Redesigning a nanobody against a DUF2634 domain-containing protein

A methionine on one of the target's helices sat at the heart of this binding site, where a phenylalanine and a valine from the nanobody's CDR3 both met it. Beside the helix ran a strand whose backbone offered hydrogen bonds to the same loop. The target was a DUF2634 domain-containing protein from Harryflintia acetispora, possibly a single domain of it, and the binder was a 126-residue nanobody.

Target sequence: MDSKLKNGDHARDARGLSIPLDADGLLIQNAMIRLMVKKGSFPLNRELGSLLWRLPRDTAGANALVSGYVQEALGPLRGVQVDGASCAYAGDRLTVHVSLTLRESKKTVELGVAL

Starting nanobody: QVQLQESGGGLVQAGGSLRLSCAASGGALSDYDMAWFRQAPGKAREFAAGISHDGDFIDYEDSVKGRFTISRDNAKNTMYLQMNSLKPEDTAVYYCAAVRGDEDFTVFYEGYFAYWGKGTQVTVSS

In silico complex, binder last:
């Protein structure tokens, strides 16, 4: 166990996943992909992804649309319930905050996606 | 390889305050998303507070929001948790944890964290 972590700080992939994921972790990874990928950008699955890249860059306009875009992106993912979504600037990037409940384990998870 | 050491736990009366520290060695904390998790007696370990590697995304578990403040001091390579208005239900072992940060996303999920401290006990008496 510890010897595999001695590969330095690069023990995880580009999305920060350094160890095998359990079922909850795989659901979270799937949710993140669906939020971060532009909807329609994969020819083999045009429904994969989100419209978050189309959010207006003013906070009020973004907050008016974000819940609908998040629910559309995550609706196909049966294992999660979207509890809420909002936008705020974090530094100079508009950041989408998403709260999820993992249906089987009942755990809640907070996600941040910077646009 | 990052190593994490918590300190600052102890016994405090309800309504009191404590500040926990998480000192890191073997890596710069500015590269890591950091979080505090806590485990109350007989319960699963749960997220309490988190801060992204650049400090731009901060989140708290609902029951501590407004009472706890997470921060980091990159010059001292240390993360802090200021805990105010403590309640008996805050009694737990508190663990600091780290995972290499990403520019585009932050997730505070126990299974994503690669490095863990040994924990520090906080006990809040009524």
């Amino acid at each position: 166990m510890d010897s595999k972590l001695k590969n330095g700080d690069h023990a995880r992939d580009a999305r920060g996943l350094s160890i095998p994921l359990d079922a909850d972790g795989l659901l979270i990874q799937n949710a993140m992909i669906r939020l971060m990928v532009k909807k329609g950008s994969f020819p083999l699955n045009r429904e994969l992804g989100s419209l978050l890249w189309r959010l207006p860059r003013d906070t009020a306009g973004a907050n008016a649309l974000v819940s609908g875009y998040v629910q559309e992106a995550l609706g196909p993912l049966r294992g999660v319930q979207v509890d809420g979504a909002s936008c705020a600037y974090a530094g100079d990037r508009l950041t989408v905050h998403v709260s999820l409940t993992l249906r089987e384990s009942k755990k809640t998870v907070e996600l941040g996606v910077a646009l | 390889q990052v190593q994490l050491q918590e300190s600052g736990g102890g016994l405090v009366q309800a309504g009191g305050s404590l500040r926990l520290s998480c000192a890191a060695s073997g890596g710069a904390l500015s590269d890591y998303d950091m979080a505090w998790f806590r485990q109350a007696p007989g319960k699963a370990r749960e997220f309490a507070a988190g801060i992204s590697h650049d400090g731009d995304f901060i989140d708290y578990e609902d029951s501590v929001k407004g009472r706890f403040t997470i921060s980091r001091d990159n010059a001292k390579n240390t993360m802090y948790l200021q805990m105010n208005s403590l309640k008996p239900e805050d009694t737990a072992v508190y663990y600091c944890a780290a995972v290499r940060g990403d520019e585009d996303f932050t997730v505070f999920y126990e299974g994503y964290f690669a490095y863990w401290g040994k924990g520090t006990q906080v006990t809040v008496s009524s």

All structures and effects described here were predicted by computation, and none was checked by experiment. Residues are numbered sequentially along each chain, not by an antibody scheme. Each variant was built on the best design so far, called the template, and compared with it. Swaps always refer to the binder.

1. F57I replaced a CDR2 phenylalanine that lay across target T95, H97, L111 and G112. The variant ranked worse, and the template was kept. It could not be placed reliably on the target, so its contacts were unknown. A broad, flat ring probably covered this stretch of sheet in a way that the smaller, branched isoleucine could not.

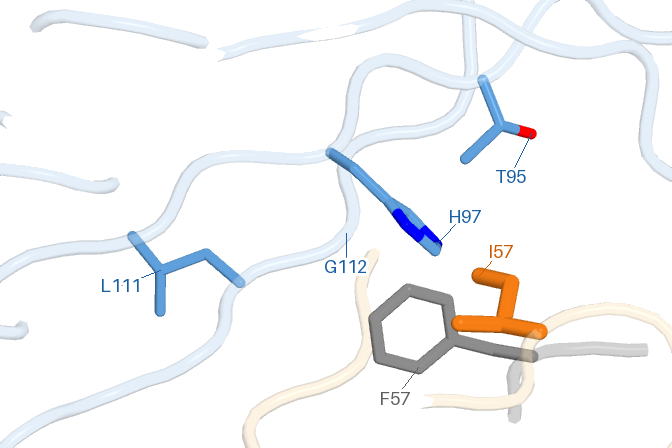
The F57I swap beside target T95, H97, L111 and G112, with the old side chain in gray, the new one in orange and target residues in blue. Each close-up shows one of several predicted models, with close polar atoms joined by dashes; a bond that most other predictions lack is treated as absent in the text.

2. D102E lengthened a CDR3 aspartate that only grazed target R15. The swap was predicted to be tolerated, with no real gain, and was not carried forward. The pose shifted, and the glutamate made no lasting contact with the target. Extra reach toward an arginine had not produced a salt bridge, which suggested a peripheral position.

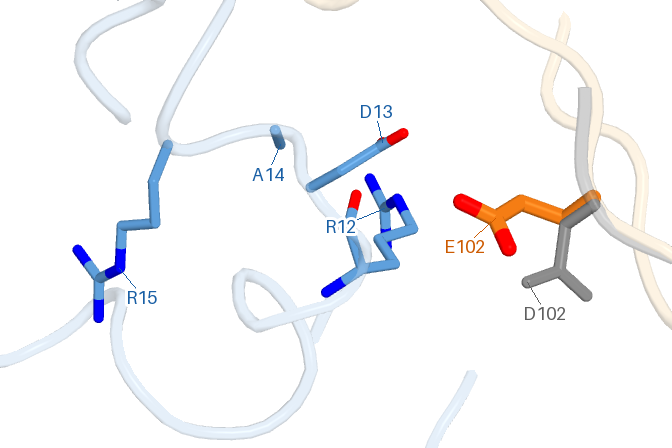
The D102E swap near target R12, D13, A14 and R15.

3. F105M exchanged the CDR3 ring resting on target M32 and M36 for a flexible sulfur-containing chain. The swap was predicted to be severely damaging and was discarded. No dependable binding pose emerged. Methionine is also nonpolar, so hydrophobicity alone seemed insufficient here; a more rigid side chain may have seated better against the flexible target methionines.

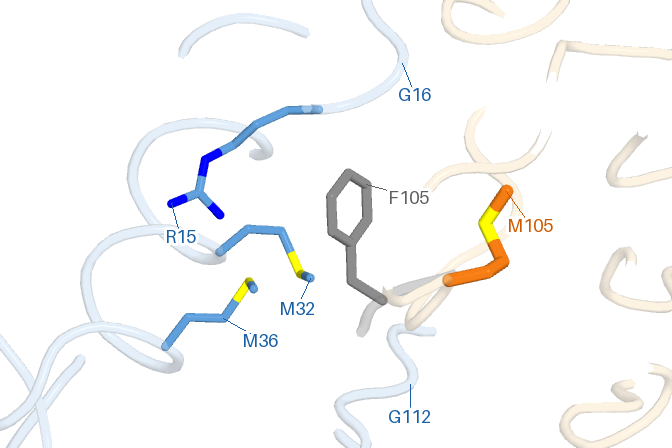
The F105M variant laid onto the template's pose, with target R15, G16, M32, M36 and G112.

4. F108N/Y112F altered two CDR3 aromatics: binder F108, which brushed target E110, and binder Y112, which leaned on target I28. This variant ranked far worse, leaving the template unchanged. Its position on the target was too uncertain for contacts to be read. One swap traded a ring for a small polar amide and the other removed a hydroxyl, and either or both could have been responsible.

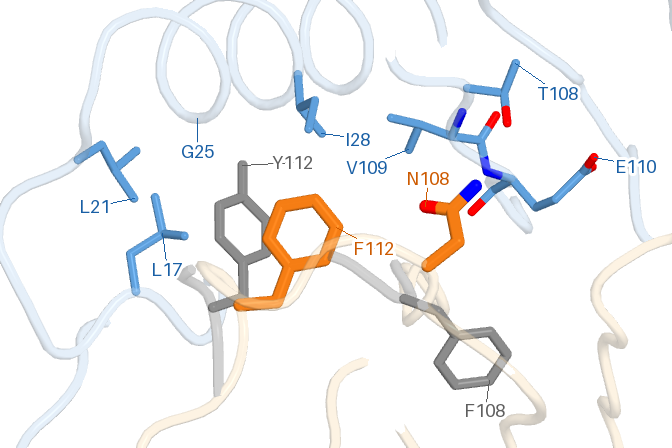
The F108N/Y112F variant laid onto the template's pose, with target L17, L21, G25, I28, T108, V109 and E110.

5. D104L put leucine in place of an aspartate that formed a salt bridge with target R93 and a backbone hydrogen bond with target A114. Predicted affinity stayed about level, so the aspartate was retained. In a shifted pose, the leucine kept the backbone bond and reached target M36, while the salt bridge disappeared along with the bond from binder E103's backbone to R93. New nonpolar contact may have roughly repaid the lost polar interactions.

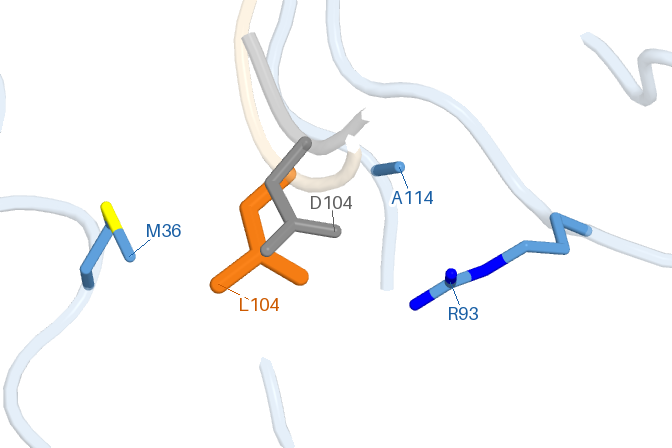
The D104L swap with target M36, R93 and A114.

6. F105Y/T106V added a hydroxyl to the ring on target M32 and M36 and removed one from its neighbor, whose backbone was hydrogen-bonded to target G112. The pair was predicted to be advantageous and became the new template. Binder Y105 stayed on both methionines, and binder V106 kept the backbone bond while also settling against G112. Binder F57 left target L111 and gained target V113 and A114. Valine favors an extended backbone and could cover the space left by a glycine, but neither swap was tried alone, so the credit belonged to the pair.

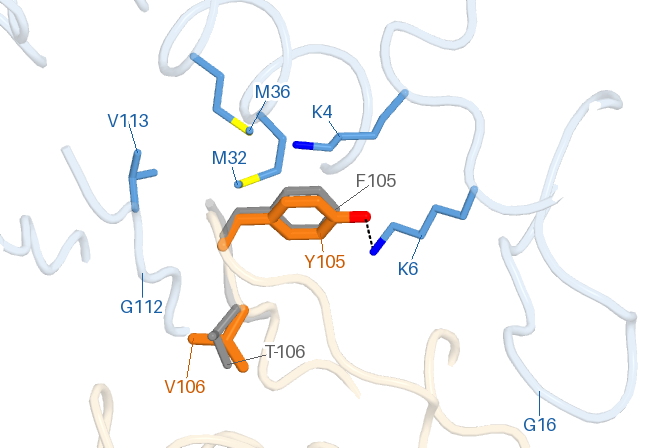
The F105Y/T106V swaps with target K4, K6, G16, M32, M36, G112 and V113.

7. G111A added a methyl group to a CDR3 glycine that came just within reach of target S18. The swap was predicted to destabilize the complex and was dropped. The alanine touched target P20 and binder Y109 gained a hydrogen bond to target D24, while binder F57 lost target V113 and A114. These mixed changes did not clearly explain the result. The loop may have needed a backbone shape that glycine adopts more easily.

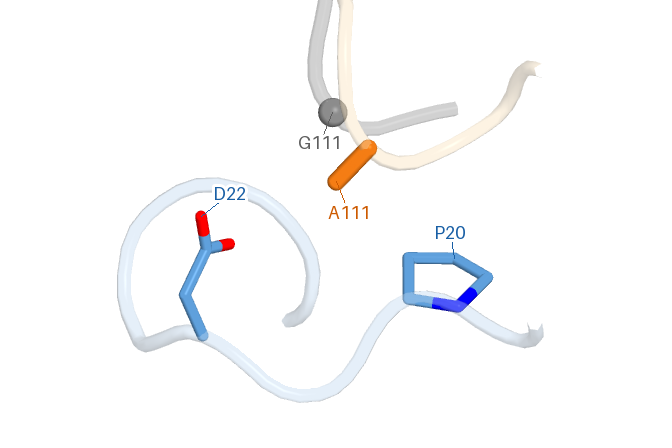
The G111A swap near target P20 and D22.

8. Y109F removed the hydroxyl from a CDR3 tyrosine lying among target D24, G25, I28 and V109. Predicted affinity rose, and the swap joined the template. As the pose adjusted, the ring kept D24, I28 and V109, left G25, and reached target L102 and K107. This niche between helix and strand was largely nonpolar, and a plain ring probably fitted it without the cost of stripping water from a hydroxyl. Binder F57 again lost target V113 and A114, so that loss did not by itself rule out an improvement.

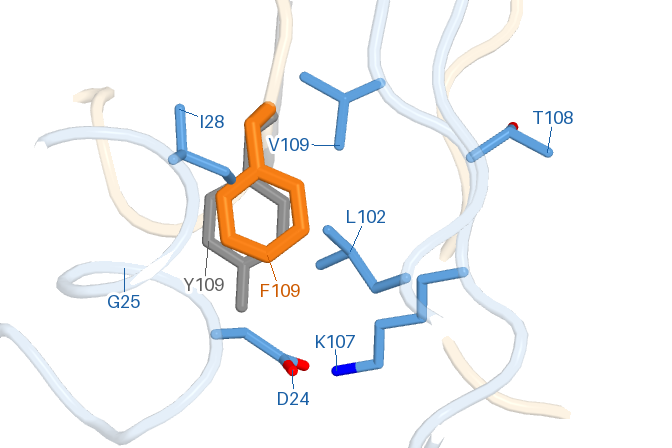
The Y109F swap with target D24, G25, I28, L102, K107, T108 and V109.

9. E103W/F108L changed a glutamate whose backbone bonded to target R93 and a phenylalanine that now rested on target E110 and paired with its backbone. The combination was predicted to be strongly damaging and was rejected. Both new residues preserved those interactions, but the pose moved, binder V106 lost its side-chain contact with target G112, and binder Y112 lost target L21. The bulky tryptophan or the missing ring may have disturbed the fit of the loop. This variant and variant 4 both replaced binder F108, which cast suspicion on that change without isolating it.

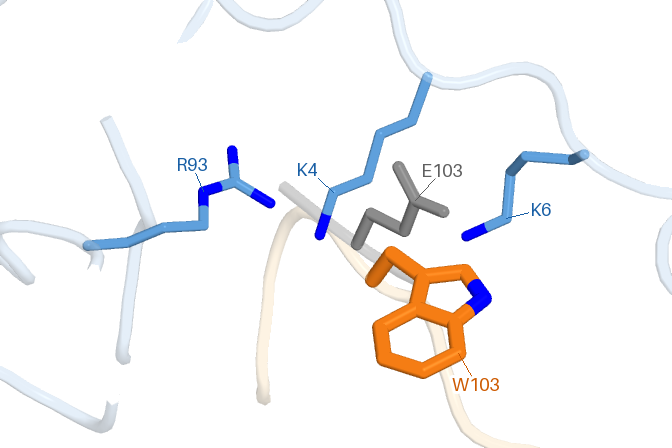
The E103W swap from this pair, with target K4, K6 and R93.

10. D56I replaced a CDR2 aspartate that sat against target A90. The variant ranked better and took over as the template. The isoleucine also rested on A90, and in the shifted pose binder F57 recovered target V113 and A114. An alanine's methyl group offers nothing to a carboxylate, so a nonpolar partner was plausibly the better match.

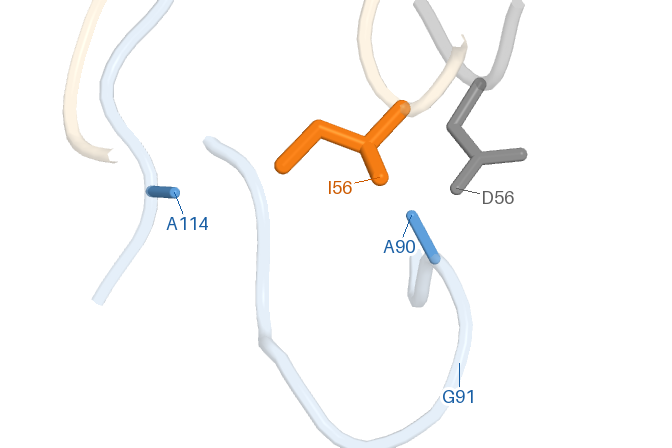
The D56I swap with target A90, G91 and A114.

11. D59Q/Y105V neutralized a CDR2 aspartate lying against the like-charged target E110 and shrank the tyrosine on target M32 and M36. Together the swaps were predicted to be tolerated, but without a gain they were not adopted. Binder Q59 still touched E110, whereas binder V105 held only M36. The pose shifted, and binder Y112 lost its packing against target G25 and its hydrogen bond to the backbone of target Q29. Relief of repulsion may have offset poorer packing, although the effects could not be separated. A ring at binder position 105 was apparently dispensable in this setting, where a compact, branched side chain served.

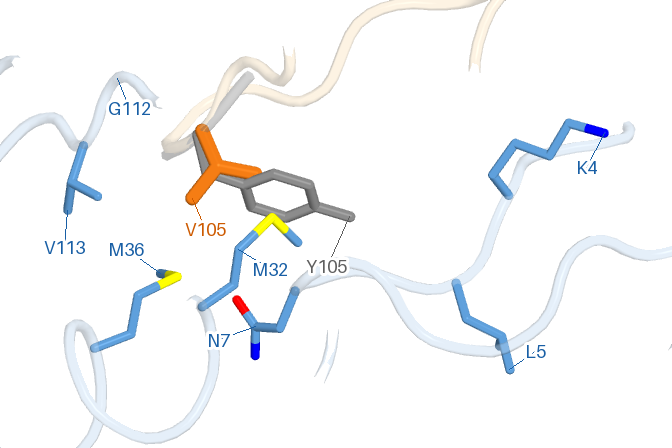
The Y105V swap from this pair, with target K4, L5, N7, M32, M36, G112 and V113.

12. Y112Q replaced a tyrosine that nestled against target L21, G25 and I28 and hydrogen-bonded to the backbone of target G25 and Q29. The variant ranked about the same, and the tyrosine stayed. The pose changed and the glutamine found no consistent partner. The contacts did not explain why so much could be given up at so little predicted cost.

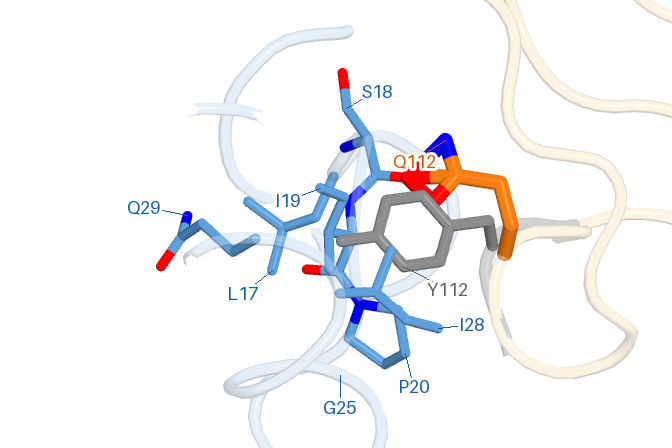
The Y112Q swap with target L17, S18, I19, P20, G25, I28 and Q29.

13. Y105E introduced a negative charge where the tyrosine met target M32 and M36. Predicted affinity fell sharply, and the template stood. The variant had no trustworthy pose. Burying a carboxylate against methionines would cost hydration and return no salt bridge. The poorly ranked residues at this position, glutamate and methionine, were also both long and flexible, unlike phenylalanine, tyrosine and valine.

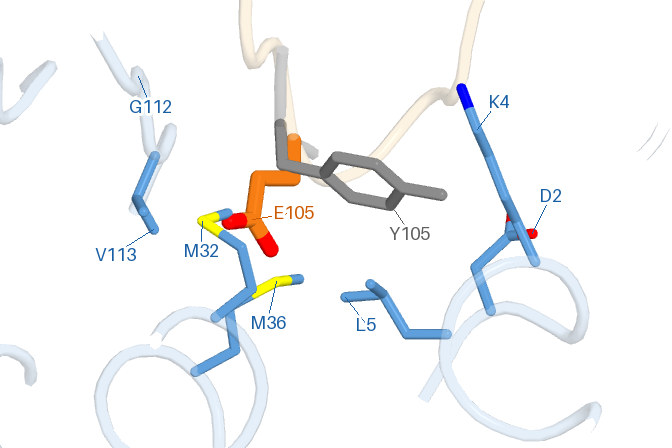
The Y105E variant laid onto the template's pose, with target D2, K4, L5, M32, M36, G112 and V113.

14. I58V trimmed a CDR2 isoleucine that had only slight contact with target H97. The swap was predicted to be neutral and was not kept. The valine was equally marginal to H97, suggesting that the deleted carbon had done little at the interface.

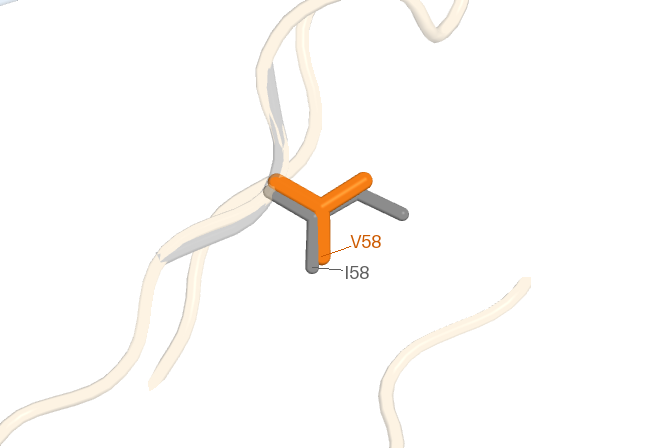
The I58V swap, with no target residue close enough to be drawn.

15. Y115I replaced a tyrosine at the end of CDR3 that rested on target A14. The ranking hardly moved, so the template remained. The isoleucine made no persistent target contact. The ring's touch on a loop at the rim of the site had probably been worth little.

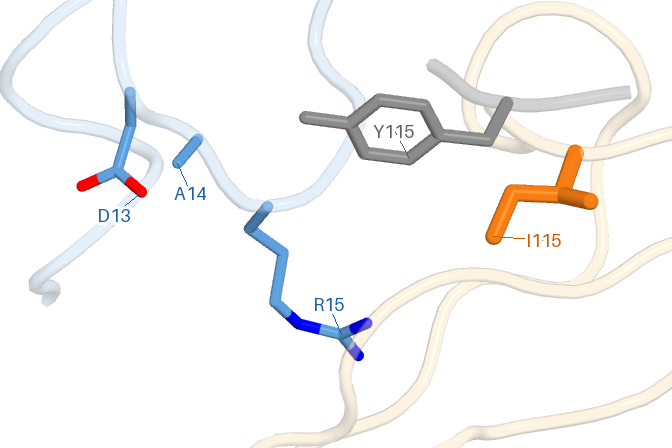
The Y115I swap near target D13, A14 and R15.

16. D59Y put an aromatic ring in place of the aspartate that pressed against target E110 and shared its charge. The swap was predicted to stabilize the complex and was adopted. The tyrosine lay on target H97 and G112 instead of E110. It probably helped both by removing the repulsion and by covering more of the sheet. Glutamine had also removed the charge in variant 11, but the accompanying swap prevented a direct comparison.

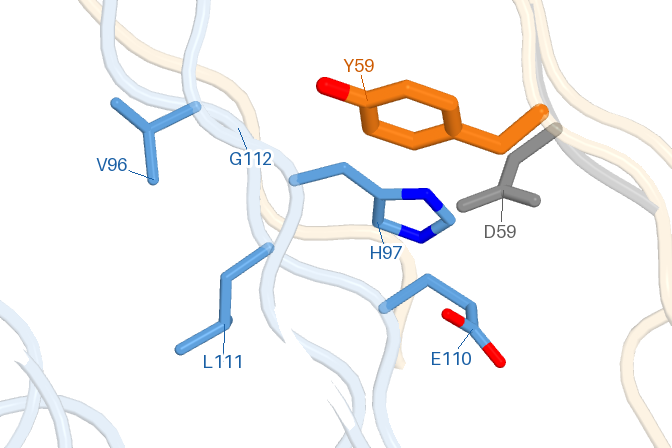
The D59Y swap with target V96, H97, E110, L111 and G112.

The best design carried D56I/D59Y/F105Y/T106V/Y109F. It ranked far better than the starting nanobody, and its interface was predicted with confidence.

Final nanobody: QVQLQESGGGLVQAGGSLRLSCAASGGALSDYDMAWFRQAPGKAREFAAGISHDGIFIYYEDSVKGRFTISRDNAKNTMYLQMNSLKPEDTAVYYCAAVRGDEDYVVFFEGYFAYWGKGTQVTVSS

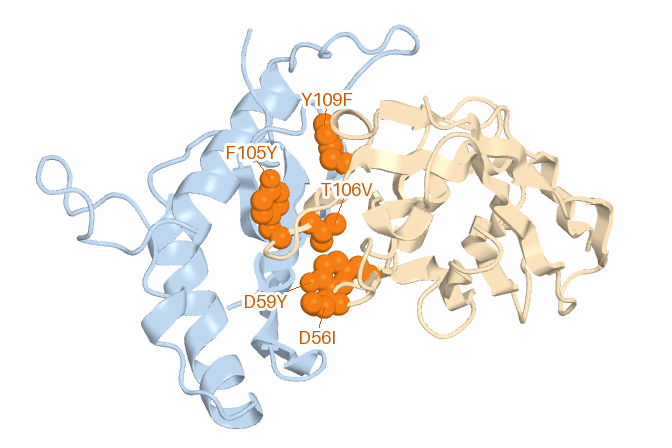
The whole final complex, with the target in pale blue, the binder in pale orange and the side chains that differ from the start as orange spheres.

The predictions favored a binder that paired with the target's strand and covered the nonpolar surfaces on either side. In the final model, the backbones of binder D104, V106 and F108 bonded to target A114, G112 and E110, respectively. On the helix side, binder position 105 did best with a rigid, uncharged side chain on the methionines; its tyrosine also touched target L5 and bonded to the backbone of target L5, K6 and N7. Binder V107, never varied, met target M32 and L111, and binder position 109 preferred phenylalanine to tyrosine beside target I28, L102 and V109. On the sheet, the favored residues were a nonpolar one at binder position 56 against target A90 and aromatics at binder positions 57 and 59 around target T95, H97 and G112.

The predictions argued against methionine or glutamate at binder position 105, isoleucine at 57, alanine in place of the glycine at 111, and acidic residues facing target A90 or E110. Binder F108 was safest left alone, although that evidence came only from paired swaps. Binder positions 58, 102, 104, 112 and 115 each accepted the single swap tried there with little predicted change, even where a salt bridge or hydrogen bonds were lost.